Changes to an antibody Fv against the UPF0235 protein COX92_01455

The target was the bacterial UPF0235 protein COX92_01455, possibly one domain of it. The site covered several strands and an adjoining loop, where basic side chains lay among hydrophobic and polar ones.

Target sequence: MKIFVRVKPKAKEEKVEKIDDINFNVQVRALPEKGKANRAVIRALADYFNIGQSNIQIVSGSKSKLKIIEITKR

Starting Fv: VH: QVQLQQPGAELVKPGASVKLSCKASGYDFDQYAIHWVKQRPGHGLEWIGEIFPGTGKTNYNEKIQKKATLTADKSSSTAFMQLSSLTSEDSAVYYCARPIDFSVLDVWGAGTTVTVSS VL: DILLTQSPAILSVSPGERVSFSCRASQSVKKDLHWYQQRTNGSPRLLIKYASQSLSGIPSRFSGSGSGTDFTLSINSVESEDIANYYCQQTQKLPLTFGSGTKLEIK

Numbering is sequential along each chain. All structures and outcomes here were computed, so any effect on binding is a prediction that has not been measured.

At the start, heavy-chain CDR-H1 lay against target Lys65, CDR-H2 met target Phe4, Arg6 and Leu66, and CDR-H3 covered the strand residues around target Val7 and Asn25. Heavy-chain Glu50 and Asp101 formed salt bridges with target Arg6 and Lys8, respectively. Each step was compared with the baseline, the best design up to that point.

Step 1. In heavy-chain Gln31→Tyr + Phe52→Trp, the glutamine had rested on target Lys65 with a backbone-to-backbone hydrogen bond, and the phenylalanine had lain against target Arg6 and Leu66. The pair came out ahead in the prediction and became the baseline. Tyr31 kept the bond and also reached Ser64, Trp52 added contact with Lys65, and heavy-chain Ile100 gained a backbone hydrogen bond to that lysine. Larger rings probably covered the target loop better, though their contributions were not separated.

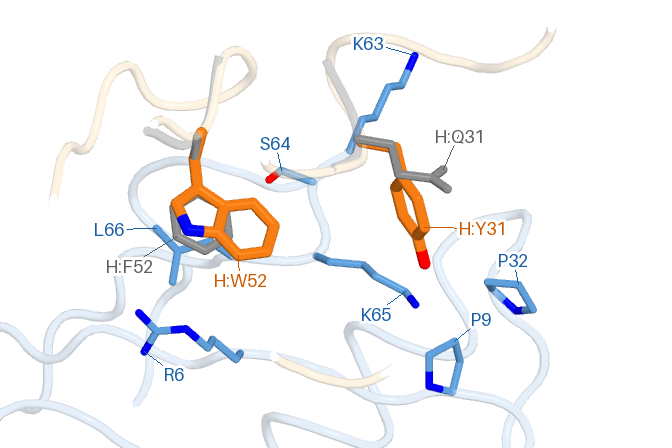
Heavy-chain Gln31→Tyr + Phe52→Trp near target Arg6, Ser64, Lys65 and Leu66, with old side chains gray, new ones orange and target residues blue. The close-ups each come from a single predicted structure, whose polar contacts are dashed; the text goes by what most predictions agree on, which may be fewer bonds.

Step 2. Heavy-chain Tyr31→Leu + Asp101→Glu replaced a CDR-H1 ring lying on target Ser64 and Lys65 and a CDR-H3 acid lying against target Lys8. By the score the variant was far inferior, and it could not be placed reliably on the target. Glutamate preserved the charge, so its extra length or the loss of the ring may have been responsible.

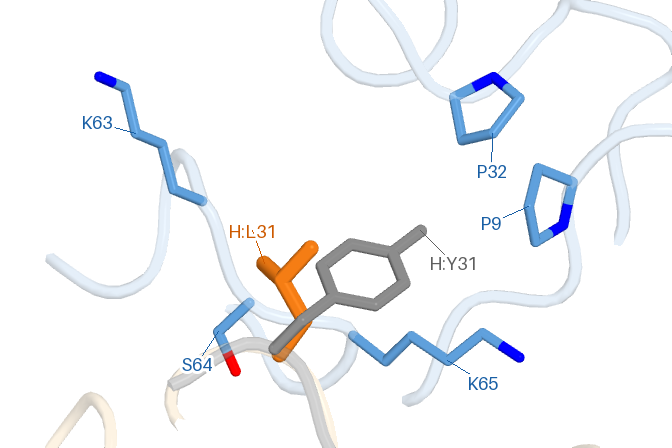
Heavy-chain Tyr31→Leu, overlaid on the baseline pose, near target Ser64 and Lys65.

Step 3. Before heavy-chain Asp30→Gln + Glu50→Arg, the aspartate only grazed target Lys63 and Ser64, while the glutamate formed the salt bridge with target Arg6. This design fell far behind in the prediction, with no dependable binding geometry. Setting one arginine opposite another was the likelier cause, although both changes removed negative charge beside a basic surface.

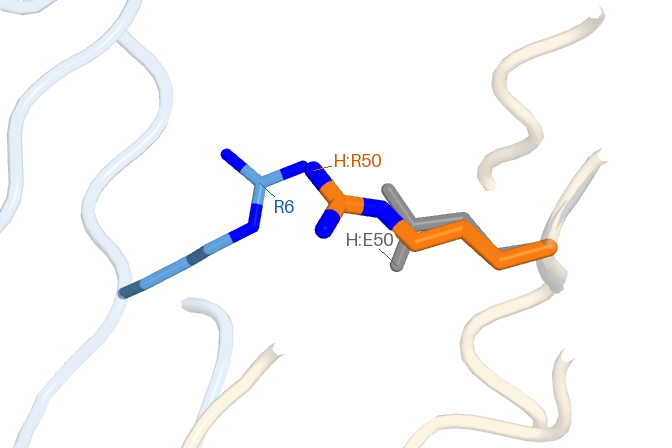
Heavy-chain Glu50→Arg, overlaid on the baseline pose, near target Arg6.

Step 4. Heavy-chain Tyr31→Glu + Tyr32→Trp + Phe102→His altered both tyrosines on target Lys65, along with the CDR-H3 ring spanning target Arg6, Val7, Lys8, Asn25 and Val26. The result was far inferior by the score, and its position on the target was uncertain. Smaller, more polar histidine may have suited that broad patch poorly, but the other changes clouded the reading.

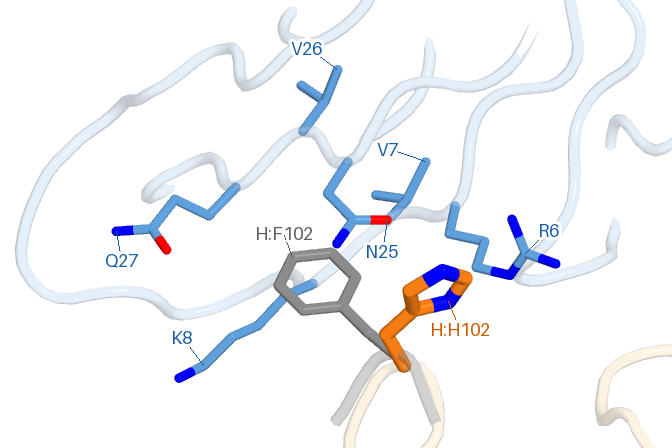
Heavy-chain Phe102→His, overlaid on the baseline pose, among target Arg6, Val7, Lys8, Asn25 and Val26.

Step 5. Heavy-chain Tyr32→Lys + Phe102→Ile removed the rings that met target Lys65 and the strand patch around target Val7. The prediction put the pair far behind and gave no trustworthy complex. Lys32 would have brought positive charge toward a lysine, and branched isoleucine may not have reproduced the flat face of phenylalanine.

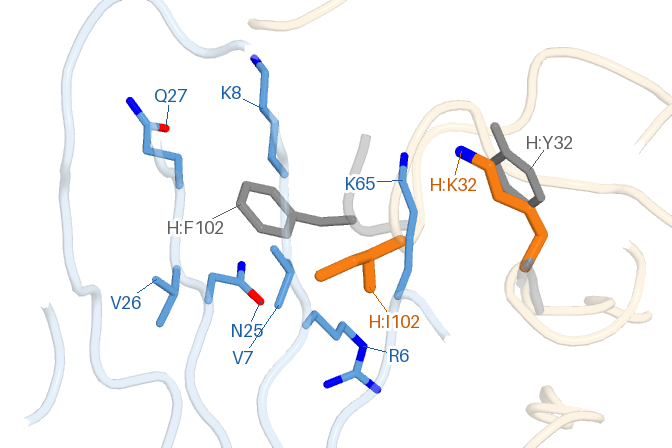
Heavy-chain Tyr32→Lys + Phe102→Ile, overlaid on the baseline pose, near target Arg6, Val7, Asn25 and Lys65.

Step 6. In heavy-chain Tyr31→Ser + Asp101→Glu, the outgoing residues were again those touching target Ser64 and Lys65 and target Lys8, respectively. Far inferior by the score, the variant had no well-defined placement. Sharing Glu101 with step 2 cast suspicion on the longer acid, though both designs had also lost Tyr31.

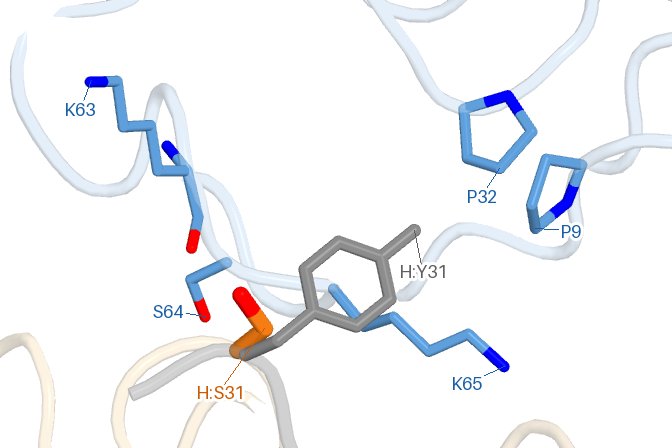
Heavy-chain Tyr31→Ser, overlaid on the baseline pose, near target Ser64 and Lys65.

Step 7. Heavy-chain Tyr31→Asn + Phe102→Leu exchanged the ring on target Ser64 and Lys65 for a small amide, and the ring on the target strands for an aliphatic group. The design came out far behind in the prediction, without a credible docked structure. Hydrophobicity alone may have been insufficient at position 102, but this pair could not establish that.

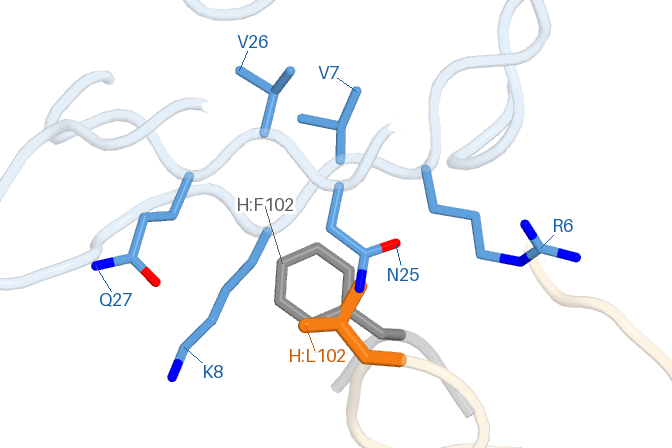
Heavy-chain Phe102→Leu, overlaid on the baseline pose, among target Arg6, Val7, Lys8, Asn25 and Val26.

Step 8. Heavy-chain Trp52→Phe + Thr55→Ser + Asp101→Glu involved the tryptophan on target Arg6, Lys65 and Leu66, a threonine brushing target Ser60, Leu66 and their neighbors, and the acid at target Lys8. It proved far inferior by the score, and the complex was left unresolved. Phe52 had supported a pose in the starting design, which suggested that the recurring Glu101, or the trimming of both CDR-H2 side chains together, was the problem.

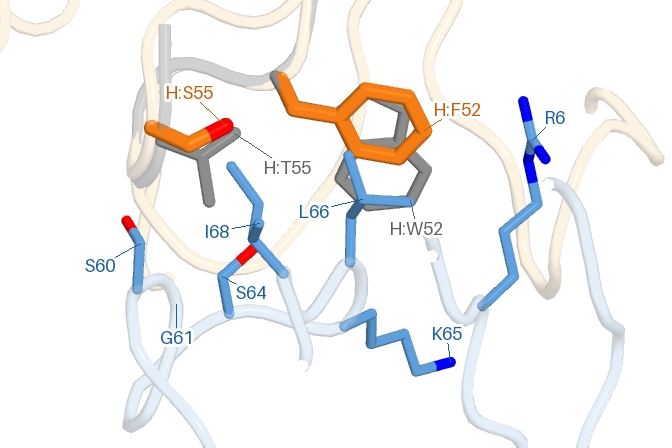
Heavy-chain Trp52→Phe + Thr55→Ser, overlaid on the baseline pose, near target Arg6, Ser60, Lys65 and Leu66.

Step 9. Of the residues changed in heavy-chain Asp30→Glu + Tyr32→Phe + Asn59→Val, the tyrosine lay on target Lys65, while the aspartate skimmed target Lys63 and Ser64 and the asparagine skimmed target Arg6. The combination ended far behind in the prediction, with no reliable pose. The old contacts did not explain so large a loss.

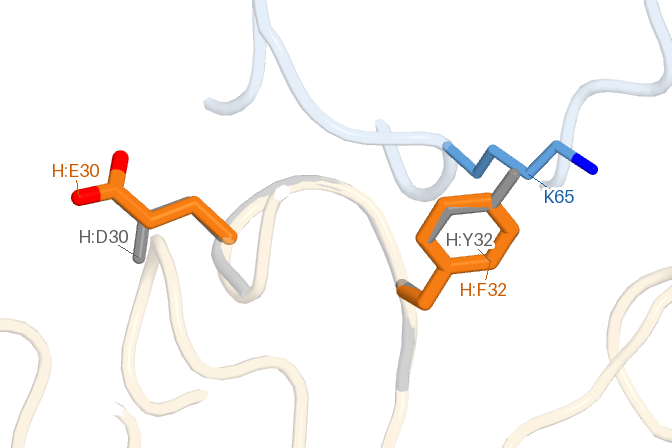
Heavy-chain Asp30→Glu + Tyr32→Phe, overlaid on the baseline pose, near target Lys65.

Step 10. Heavy-chain Tyr31→Asn + Thr55→Val came with light-chain Tyr50→His. Tyr31 had covered target Ser64 and Lys65, Thr55 had only brushed the region around target Leu66, and light-chain Tyr50 had no lasting target contact. The trio was superior by the score and became the baseline. Asn31 kept the backbone pairing with Lys65 and added a hydrogen bond to its backbone, while Val55 settled against Ser60 and Leu66. Light-chain His50 still made no steady contact, and heavy-chain Ile100 lost its bond to Lys65. An amide at the loop and a methyl replacing a hydroxyl beside leucine were both plausible gains. Since Asn31 was tolerated here, Leu102 became the likelier cause in step 7.

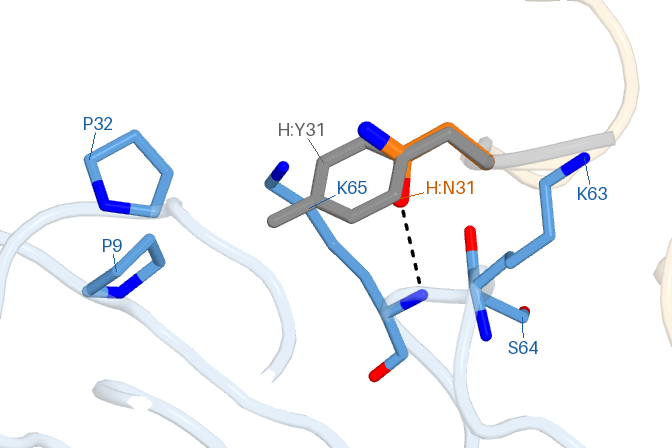
Heavy-chain Tyr31→Asn near target Lys63, Ser64 and Lys65.

Step 11. Heavy-chain Tyr32→Leu + Ala33→Gly changed adjacent CDR-H1 residues, the first resting on target Lys65 and the second making no steady contact. The prediction placed this pair ahead, and it was carried forward. Leu32 still lay on Lys65, and Gly33 remained out of contact. Heavy-chain Asn31 gained hydrogen bonds to Lys65 and to the backbone of target Lys63, while Trp52 lost contact with target Arg6. A slimmer, more flexible loop may have let the asparagine seat better.

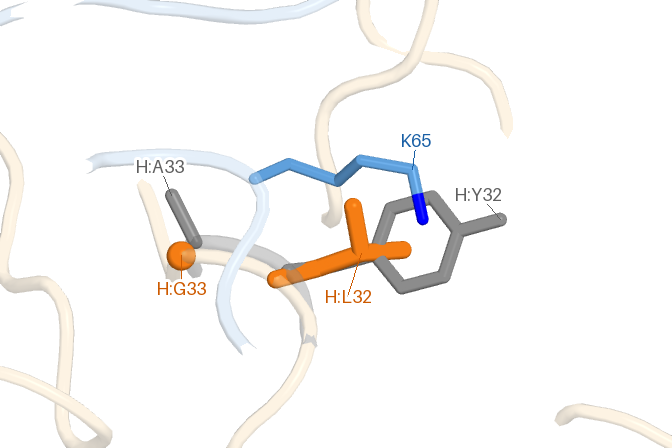
Heavy-chain Tyr32→Leu + Ala33→Gly near target Lys65.

Step 12. Heavy-chain Glu50→Lys + Phe102→Val, with light-chain Asp32→Ser, replaced the salt-bridge partner of target Arg6, the ring on the strands and an acid close to target Glu17. The variant was far inferior by the score and lacked a convincing pose. Any relief of repulsion at Glu17 was probably outweighed by the smaller side chain at position 102 and a charge reversal like that of step 3.

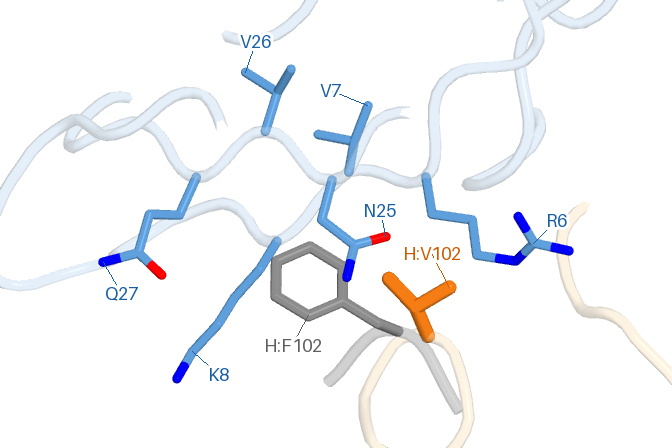
Heavy-chain Phe102→Val, overlaid on the baseline pose, among target Arg6, Val7, Lys8, Asn25 and Val26.

Step 13. In heavy-chain Trp52→Gln + Phe102→Tyr, the tryptophan had lain across target Lys65 and Leu66, and the phenylalanine on the patch around target Val7. The pair came out far behind in the prediction, with its placement in doubt. Glutamine gave up a broad nonpolar face and tyrosine added a hydroxyl that may have lacked room, so either could have been at fault.

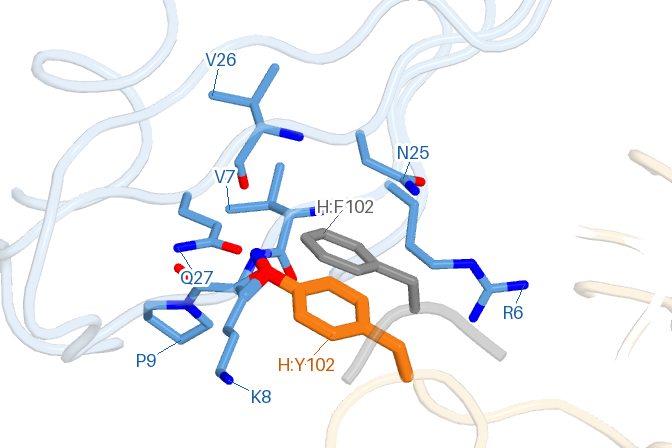
Heavy-chain Phe102→Tyr among target Arg6, Val7, Lys8, Asn25 and Val26.

Step 14. Heavy-chain Asn31→Gln + Trp52→Phe restored the starting residues in place of the amide bonded to target Lys63 and Lys65 and the ring on target Lys65 and Leu66. By the score, the reversion was far inferior. Gln31 kept only the backbone pairing with Lys65, Phe52 touched only Leu66, and heavy-chain Val55 slipped off that leucine. Both the shorter amide and the larger ring appeared to matter for holding this loop.

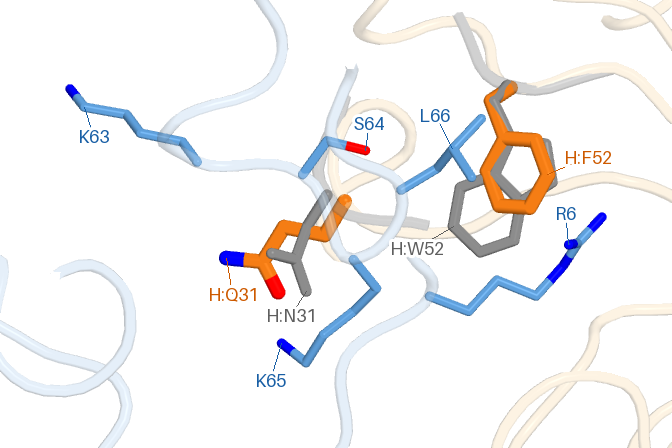
Heavy-chain Asn31→Gln + Trp52→Phe near target Lys63, Lys65 and Leu66.

Step 15. Heavy-chain Asn31→Tyr + Asn59→Gln + Phe102→Val replaced the hydrogen-bonding partner of target Lys63 and Lys65, a slight contact with target Arg6 and the ring on the strands. The prediction left this variant far behind. Tyr31 again covered Ser64 and Lys65 but retained only the backbone-to-backbone bond, and Gln59 had no steady contact. Val102 reached Arg6 and Asn25 but lost Val7, Lys8 and Val26, which suggested that it was too small for the patch.

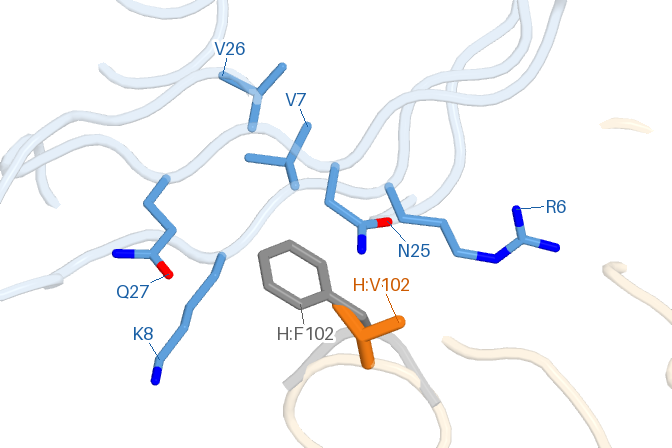
Heavy-chain Phe102→Val among target Arg6, Val7, Lys8, Asn25 and Val26.

Step 16. Heavy-chain Asn31→Trp + Gly54→Tyr was combined with light-chain Gln92→Arg. The asparagine had bonded to target Lys63 and Lys65, the glycine had grazed target Ser60 and Ser64, and the CDR-L3 glutamine had a hydrogen bond to target Glu17. The design was far inferior by the score, with no dependable complex. Arginine could in principle pair with Glu17, but the bulky rings may have crowded the target loop.

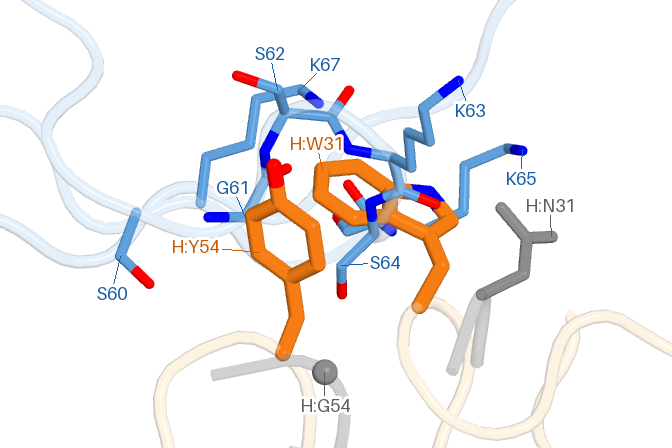
Heavy-chain Asn31→Trp + Gly54→Tyr, overlaid on the baseline pose, near target Ser60, Lys63, Ser64 and Lys65.

Step 17. Heavy-chain Asn31→Leu + Asn59→Ser + Phe102→Leu changed the amide at target Lys63 and Lys65, the marginal contact with target Arg6 and the ring on the strands. It finished far behind in the prediction and could not be positioned reliably. Leucine offered neither side-chain hydrogen bonds at position 31 nor a flat face at position 102, and both losses may have contributed.

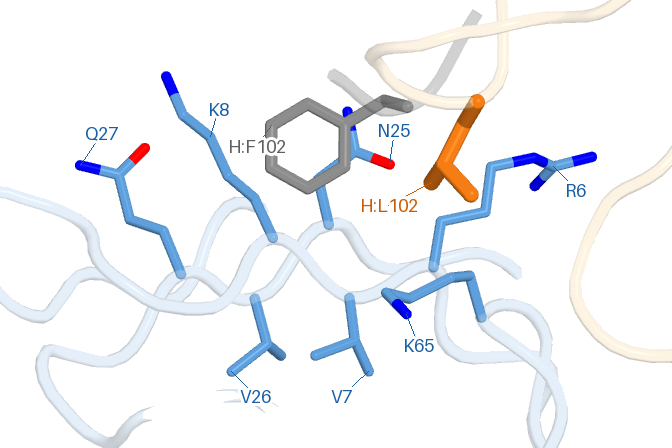
Heavy-chain Phe102→Leu, overlaid on the baseline pose, near target Arg6, Val7, Lys8, Asn25 and Val26.

The best design was that of step 11, far superior to the start by the score and with a confidently modelled interface. It carried heavy-chain Gln31→Asn + Tyr32→Leu + Ala33→Gly + Phe52→Trp + Thr55→Val and light-chain Tyr50→His.

Final Fv: VH: QVQLQQPGAELVKPGASVKLSCKASGYDFDNLGIHWVKQRPGHGLEWIGEIWPGVGKTNYNEKIQKKATLTADKSSSTAFMQLSSLTSEDSAVYYCARPIDFSVLDVWGAGTTVTVSS VL: DILLTQSPAILSVSPGERVSFSCRASQSVKKDLHWYQQRTNGSPRLLIKHASQSLSGIPSRFSGSGSGTDFTLSINSVESEDIANYYCQQTQKLPLTFGSGTKLEIK

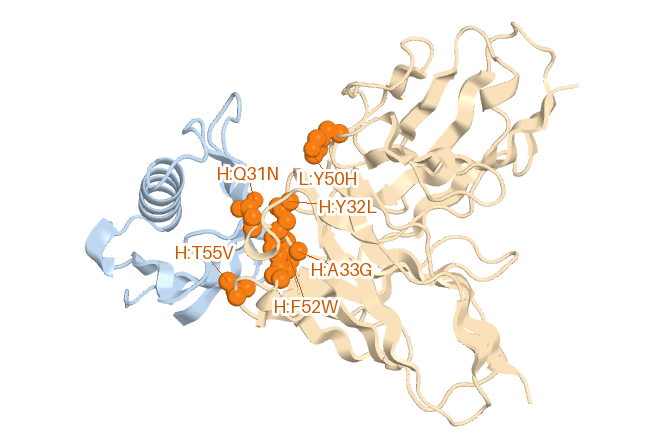
The whole final complex, with the target pale blue, the binder pale orange and side chains that differ from the start as orange spheres.

At the target loop, the predictions favored a short hydrogen-bonding side chain, heavy-chain Asn31, for Lys63 and Lys65, followed by Leu32 and Gly33. Beside it they favored nonpolar cover, with heavy-chain Trp52 over target Lys65 and Leu66 and Val55 against target Ser60, Leu66 and Ile68. On the strands, they favored keeping heavy-chain Phe102 flanked by acids, Glu50 for target Arg6 and Asp101 for target Lys8. Heavy-chain Lys57 on target Phe4 and Leu66 was never varied, and light-chain Lys30, Gln92 and Lys93 held the edge at target Glu17 and Ile19.

The predictions argued against replacing heavy-chain Phe102, placing a positive charge at heavy-chain position 50, lengthening Asp101 or shrinking Trp52. Because every change was tested alongside others, these preferences remained inferences.